Designing a minibinder against a Priestia DNA methyltransferase

The binder covered a mostly helical surface near the N-terminus of its target, an adenine-specific, site-specific DNA methyltransferase from Priestia. The surface mixed nonpolar patches with charged side chains and ended in a loop. All structures and outcomes here were computed, and no affinity was measured.

Target sequence: MNKQLMTNLVNTLTKYKDGTGEHDRAIFETFLYGVFDEKNRNYTVIQHLPLLAEVLAEKKRVDLVDDITFANHNAAHELDVHLRELKY

Starting binder, 94 residues: MSEAEILKAELKRLVKEFKEKLEEYSKTLEKIKKEGDPEARAKAIELYSSLYSIAGRIGMIVVLMKAMGISEEEIKELISEFVEAYLKLKKALQ

Folding the sequences together gives this model.
Amino acid sequence: MNKQLMTNLVNTLTKYKDGTGEHDRAIFETFLYGVFDEKNRNYTVIQHLPLLAEVLAEKKRVDLVDDITFANHNAAHELDVHLRELKY
Amino acid sequence: MSEAEILKAELKRLVKEFKEKLEEYSKTLEKIKKEGDPEARAKAIELYSSLYSIAGRIGMIVVLMKAMGISEEEIKELISEFVEAYLKLKKALQ
């Protein structure tokens, strides 16, 4: 997982969260739950939460942390910790 | 094979696997309703977990394909059956 791939992930999540309609919502939900599922070891973002926090802060999309809470409460908590470290 | 062809092939395989496991999940839910079978309940938990794992892999392949410059139109066509199946799963859980 590198910064460019994480940025692409956040941009994709943003696009489907901001989209209107059932299709965009379905993609957003499946992507969110699948990506943050601890059992999805091949594509899990949870091993790279400091990088995700950095990208969320840069894109000003820390609102996505609330959505992540519904998929994985522990991951969302760790993101909040890292985001506080970036903001003072 | 090119990296793009490898990803498209994997995506098609995952969509097919999702649809097949969703059908198995639906049948397992019917067994639970009719018989109260404890082994069917355990199988349903495994199938549910597997369905969301497959969905996450599909999502990550979509991210990779977008990074490679594959068009949104082509991606939509490749995942259209998956989206329909996912919506059925959501309705079955309500």

Initially, the binder's second helix rested against target T12, T30, F31, Y33, V35 and Y43, while its third helix ran along target E22, H23, A26, I27, E29 and T30. Each mutant was compared with the baseline, the best design up to that point.

1. Substituting Y to D at position 52 weakened the modelled interaction. Binder Y52, in the second helix, had rested against target Y33, and the mutant could not be placed reliably. A short, charged aspartate was probably a poor replacement for an aromatic ring there.

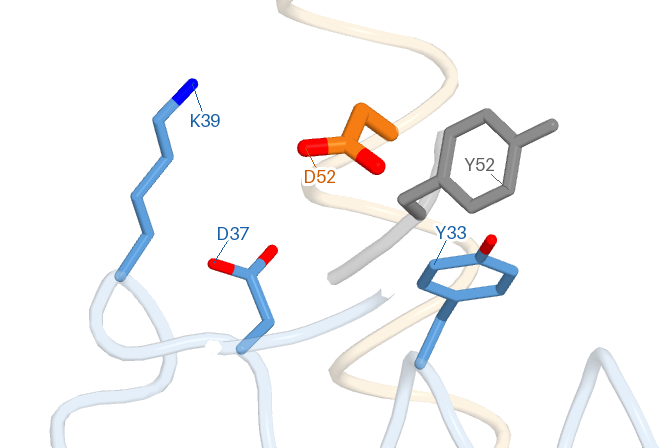
Y to D at position 52 near target Y33, D37 and K39, with the old side chain gray, the new one orange and target residues blue. In every panel, a dashed line is a polar contact in that particular model; the text goes by what most predictions agree on, which may be fewer bonds.

2. With Y to H at position 48 and K to R at position 90, the modelled interaction became much stronger. Neither residue at position 48 touched the target consistently, and R90, in the third helix, kept the lysine's salt bridge to target E29. Elsewhere, binder L7 reached target Y43, and binder R57 gained hydrogen bonds to target N40 and the K39 backbone. The substitutions' own contacts did not explain the gain. Both were carried forward.

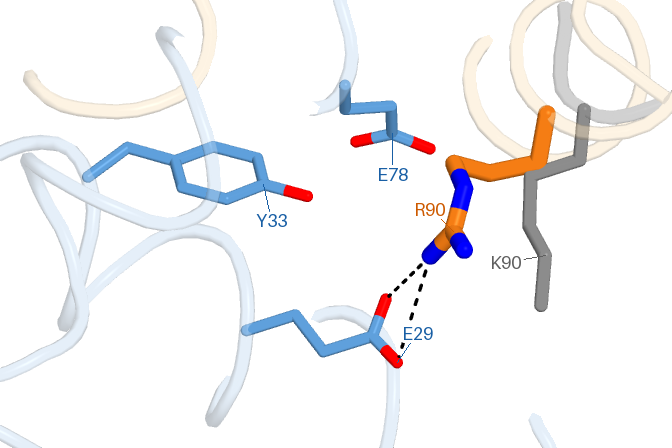
K to R at position 90 near target E29 and Y33, with the old binder laid onto the new pose.

3. Combining R to K at position 57 with M to A at position 60 made the modelled interaction much weaker. Binder R57 had held the target loop, while M60 lay against target F31, G34, V35 and T44. No dependable pose remained. Alanine probably left a gap, and lysine offers fewer hydrogen-bonding options than arginine, so either could have contributed.

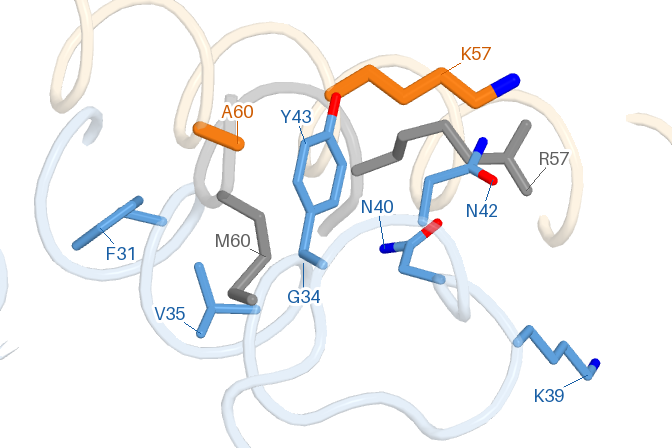
The substitutions at positions 57 and 60 near target F31, V35, K39 and N40.

4. L to R at position 64, with E to V at position 72, greatly weakened the modelled interaction. Binder L64 had touched target L5, and binder E72 had hydrogen-bonded to target Y16 and H23. The mutant's placement was uncertain. Putting charge at a nonpolar contact and removing a hydrogen-bonding group were both plausible costs.

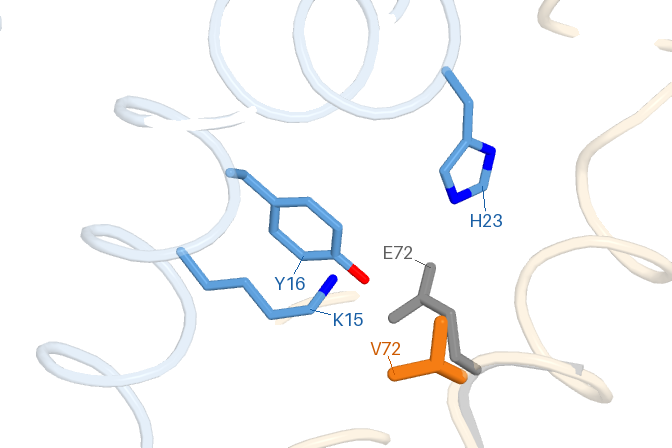
E to V at position 72 near target K15, Y16 and H23, with the mutant laid onto the earlier pose.

5. After R to H at position 57 and A to Y at position 67, the modelled interaction was far weaker. Binder A67 had sat against target N8 and L9, its backbone hydrogen-bonded to N8. No reliable complex emerged. Tyrosine may have crowded that spot, or histidine may have failed to replace arginine at the loop.

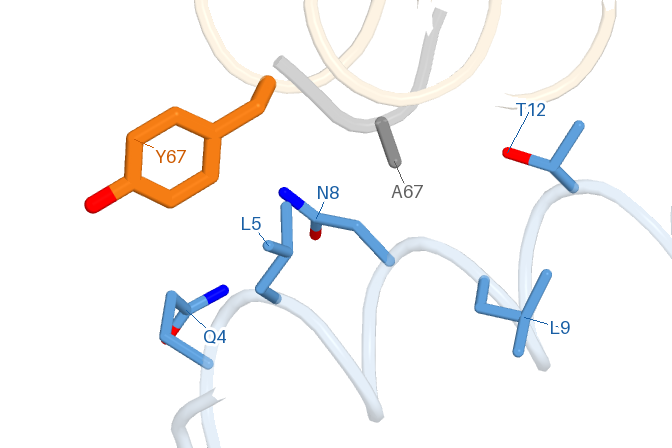
A to Y at position 67 near target N8, L9 and T12.

6. Changing K to E at position 66 strengthened the modelled interaction. Binder K66 had touched target T12 and, in the starting design, lay near the similarly charged K15. Glutamate kept the T12 contact, formed a salt bridge with K15, and both touched and hydrogen-bonded to target Y16. These gains apparently outweighed the loss of binder E72's hydrogen bond to Y16 and R57's to K39. This mutant became the baseline.

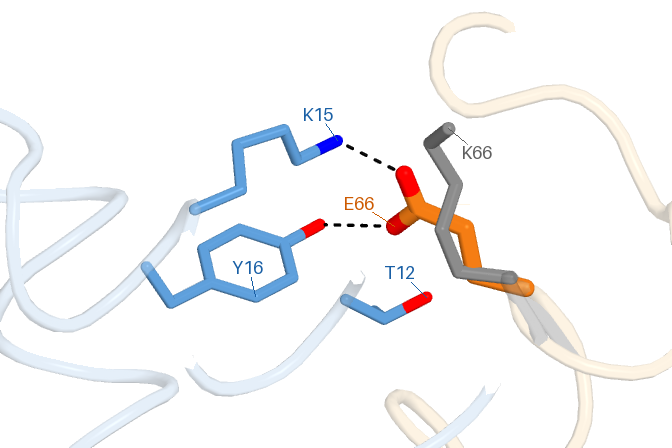
K to E at position 66 near target T12, K15 and Y16.

7. The substitution of A to V at position 67 gave a weaker modelled interaction. Valine still touched target N8 but lost the backbone hydrogen bond and the contact with target L9. Distant contacts with target N40, Y43 and T44 also disappeared, suggesting that the branched side chain disturbed how the helix sat.

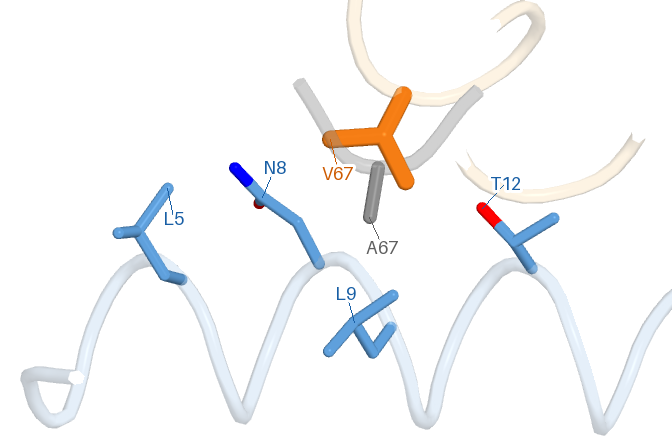
A to V at position 67 near target L5, N8 and L9.

8. With E to L at position 66, the modelled interaction weakened sharply. Leucine kept only the contact with target T12, giving up the salt bridge to K15 and the hydrogen bond to Y16. Together with mutant 6, this suggested that the site favored a negatively charged hydrogen-bond acceptor.

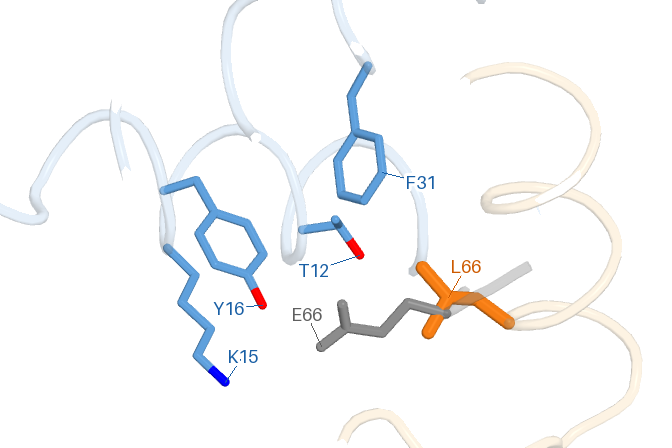
E to L at position 66 near target T12, K15 and Y16.

9. Pairing M to L at position 68 with R to K at position 90 left the modelled interaction much weaker. Binder M68 had only grazed target L5, and leucine made no consistent contact. K90 preserved the bridge to target E29. These small local differences hardly explained the drop, although contacts with target N40, Y43 and T44 were also lost.

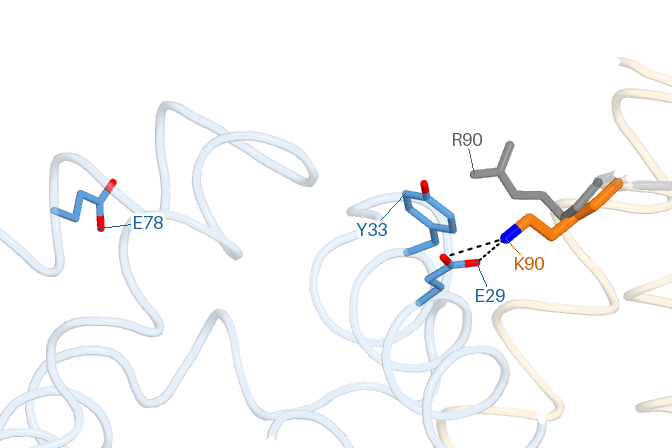
R to K at position 90 near target E29 and Y33.

10. G to Y at position 56 and M to L at position 60 together weakened the modelled interaction greatly. Binder G56 had skimmed target T30, Y33, G34 and N40. Tyrosine reached G34, V35 and N42, but the binder shifted, and L60 held none of methionine's contacts. The ring may have wedged the surfaces apart, though leucine's different shape could also have mattered.

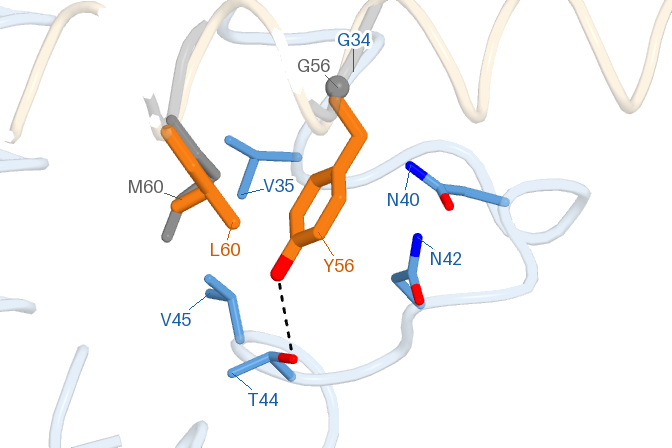
The substitutions at positions 56 and 60 near target G34, V35 and N42, with the old binder laid onto the new pose.

11. When R to Q at position 57 accompanied M to Q at position 60, the modelled interaction grew stronger. Binder Q57 still touched target N40. Q60 retained methionine's contacts with target F31, G34 and T44 and added hydrogen bonds to the F31 and V45 backbones, while binder S53 gained one to N40. Glutamine plausibly combined methionine's reach with a useful polar tip, but neither substitution was tested alone. Both entered the baseline.

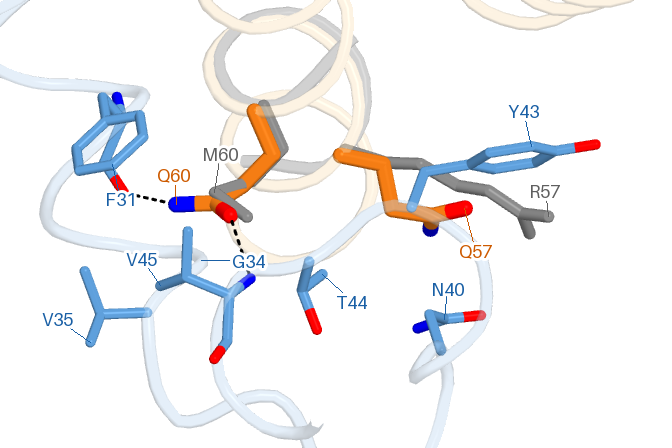
The glutamine substitutions at positions 57 and 60 near target F31, N40, T44 and V45.

12. A much weaker modelled interaction followed K to A at position 33 and A to S at position 67. Binder position 33, in the first helix, made no lasting target contact in either form. S67 lost alanine's hold on target N8 and L9, and the binder moved, losing contacts with N40 and Y43. Serine's polarity may have been unwelcome, but an indirect effect of position 33 remained possible.

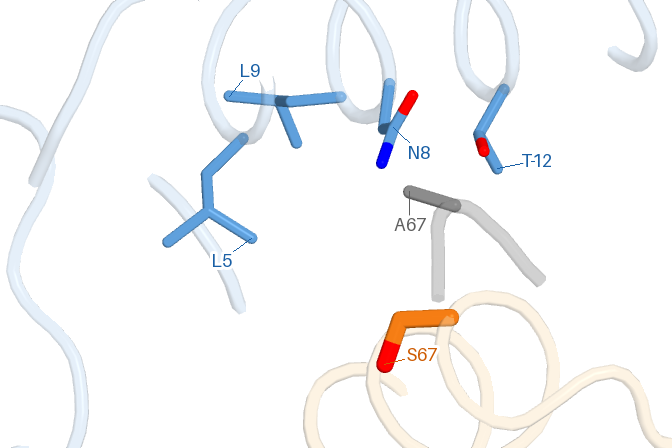
A to S at position 67 near target N8, L9 and T12.

13. With I to T at position 79 and R to K at position 90, the modelled interaction stayed about the same. Binder I79 had lain against target H23 and I27, whereas threonine hydrogen-bonded to H23. K90 kept the E29 bridge without arginine's closeness to the positive target R25. Gains and losses may have balanced, and the baseline was retained.

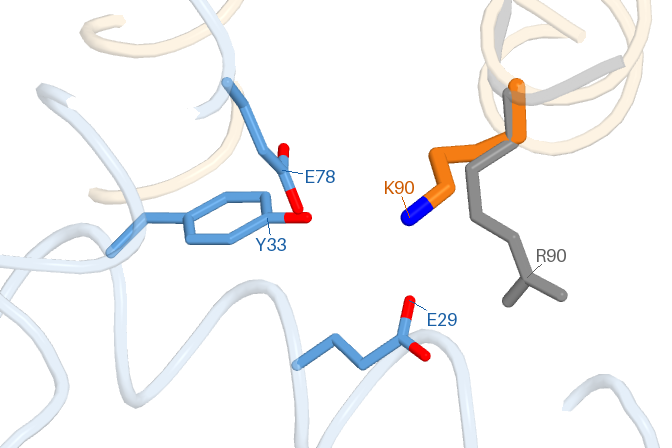
R to K at position 90 near target E29 and Y33, with the old binder laid onto the new pose.

14. Introducing L to I at position 87 and R to Y at position 90 made the modelled interaction far weaker. Binder L87 had touched target E22, and R90 had paired with E29. The mutant found no convincing pose. Tyrosine's inability to form that salt bridge was a likely cause, although isoleucine's share was unknown.

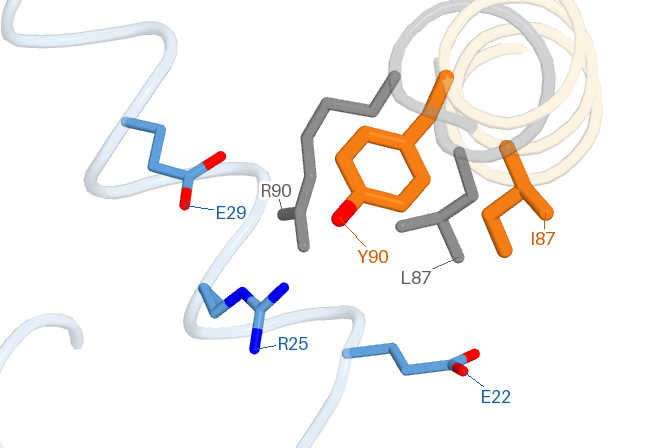
The substitutions at positions 87 and 90 near target E22, R25 and E29, with the mutant laid onto the earlier pose.

15. E to T at position 35 left the modelled interaction essentially unchanged. Neither side chain at this position in the binder's first helix engaged the target, which probably explained the tolerance. The substitution was not kept.

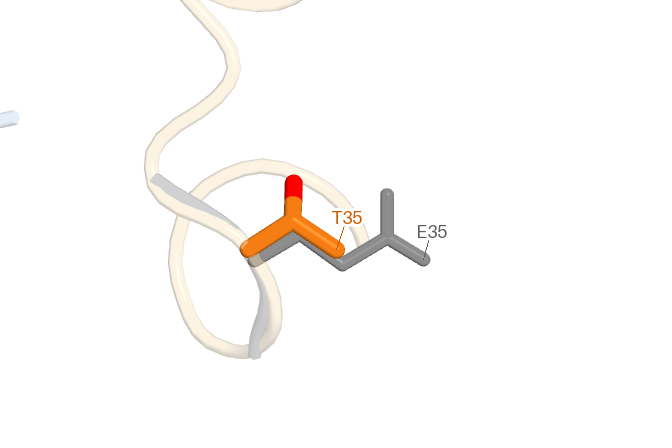
E to T at position 35, with the old binder laid onto the new pose and no target residue close enough to draw.

16. With G to T at position 56 and Q to E at position 57, the modelled interaction became much weaker. Binder G56 had brushed target T30, Y33 and G34, and Q57 had touched N40. No trustworthy pose was obtained. Threonine may have lacked room, or the new negative charge may have suited the loop poorly.

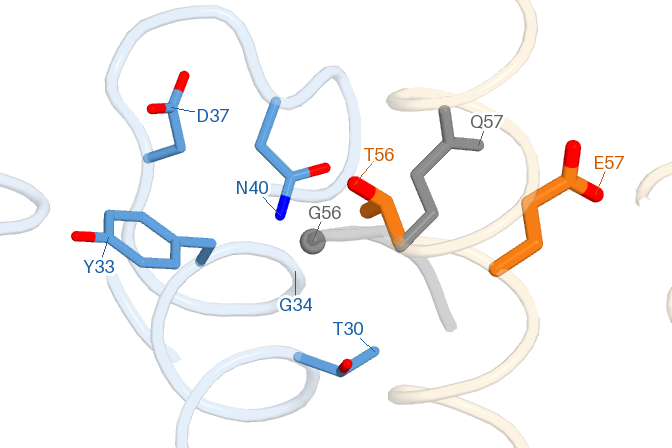
The substitutions at positions 56 and 57 near target T30, G34, D37 and N40.

The best design was mutant 11, which carried H48, Q57, Q60, E66 and R90. Its modelled interaction was much stronger than the starting design's, and its interface was predicted with confidence.

Final binder: MSEAEILKAELKRLVKEFKEKLEEYSKTLEKIKKEGDPEARAKAIELHSSLYSIAGQIGQIVVLMEAMGISEEEIKELISEFVEAYLKLRKALQ

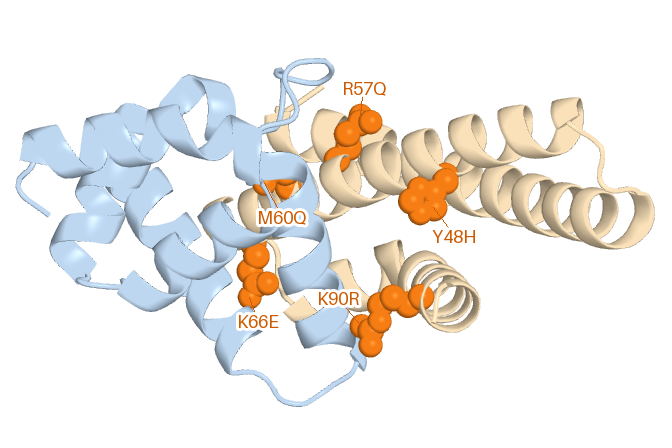
The final complex, with the target pale blue, the binder pale orange and side chains that differ from the start shown as orange spheres.

Against this target, the predictions favored a nonpolar contact surface supported by well-placed polar groups. Binder Y52 and Y86 met target Y33, V63 met L9, T12 and F31, and A55 and F82 met T30. Of these, only Y52 was varied, and tyrosine was preferred to aspartate. Position 66 favored glutamate, facing target K15 and Y16, over lysine or leucine. Position 90 appeared to need a positive charge for target E29, with no isolated evidence for arginine over lysine. Glutamines at 57 and 60 were favored as a pair, the first touching target N40 and the second reaching the backbone of F31 and V45.

The predictions argued against replacing alanine at 67, beside target N8 and L9. More tentatively, because these substitutions came in pairs, they disfavored enlarging G56, placing alanine or leucine at 60, and putting charge at 64 or a nonpolar residue at 72.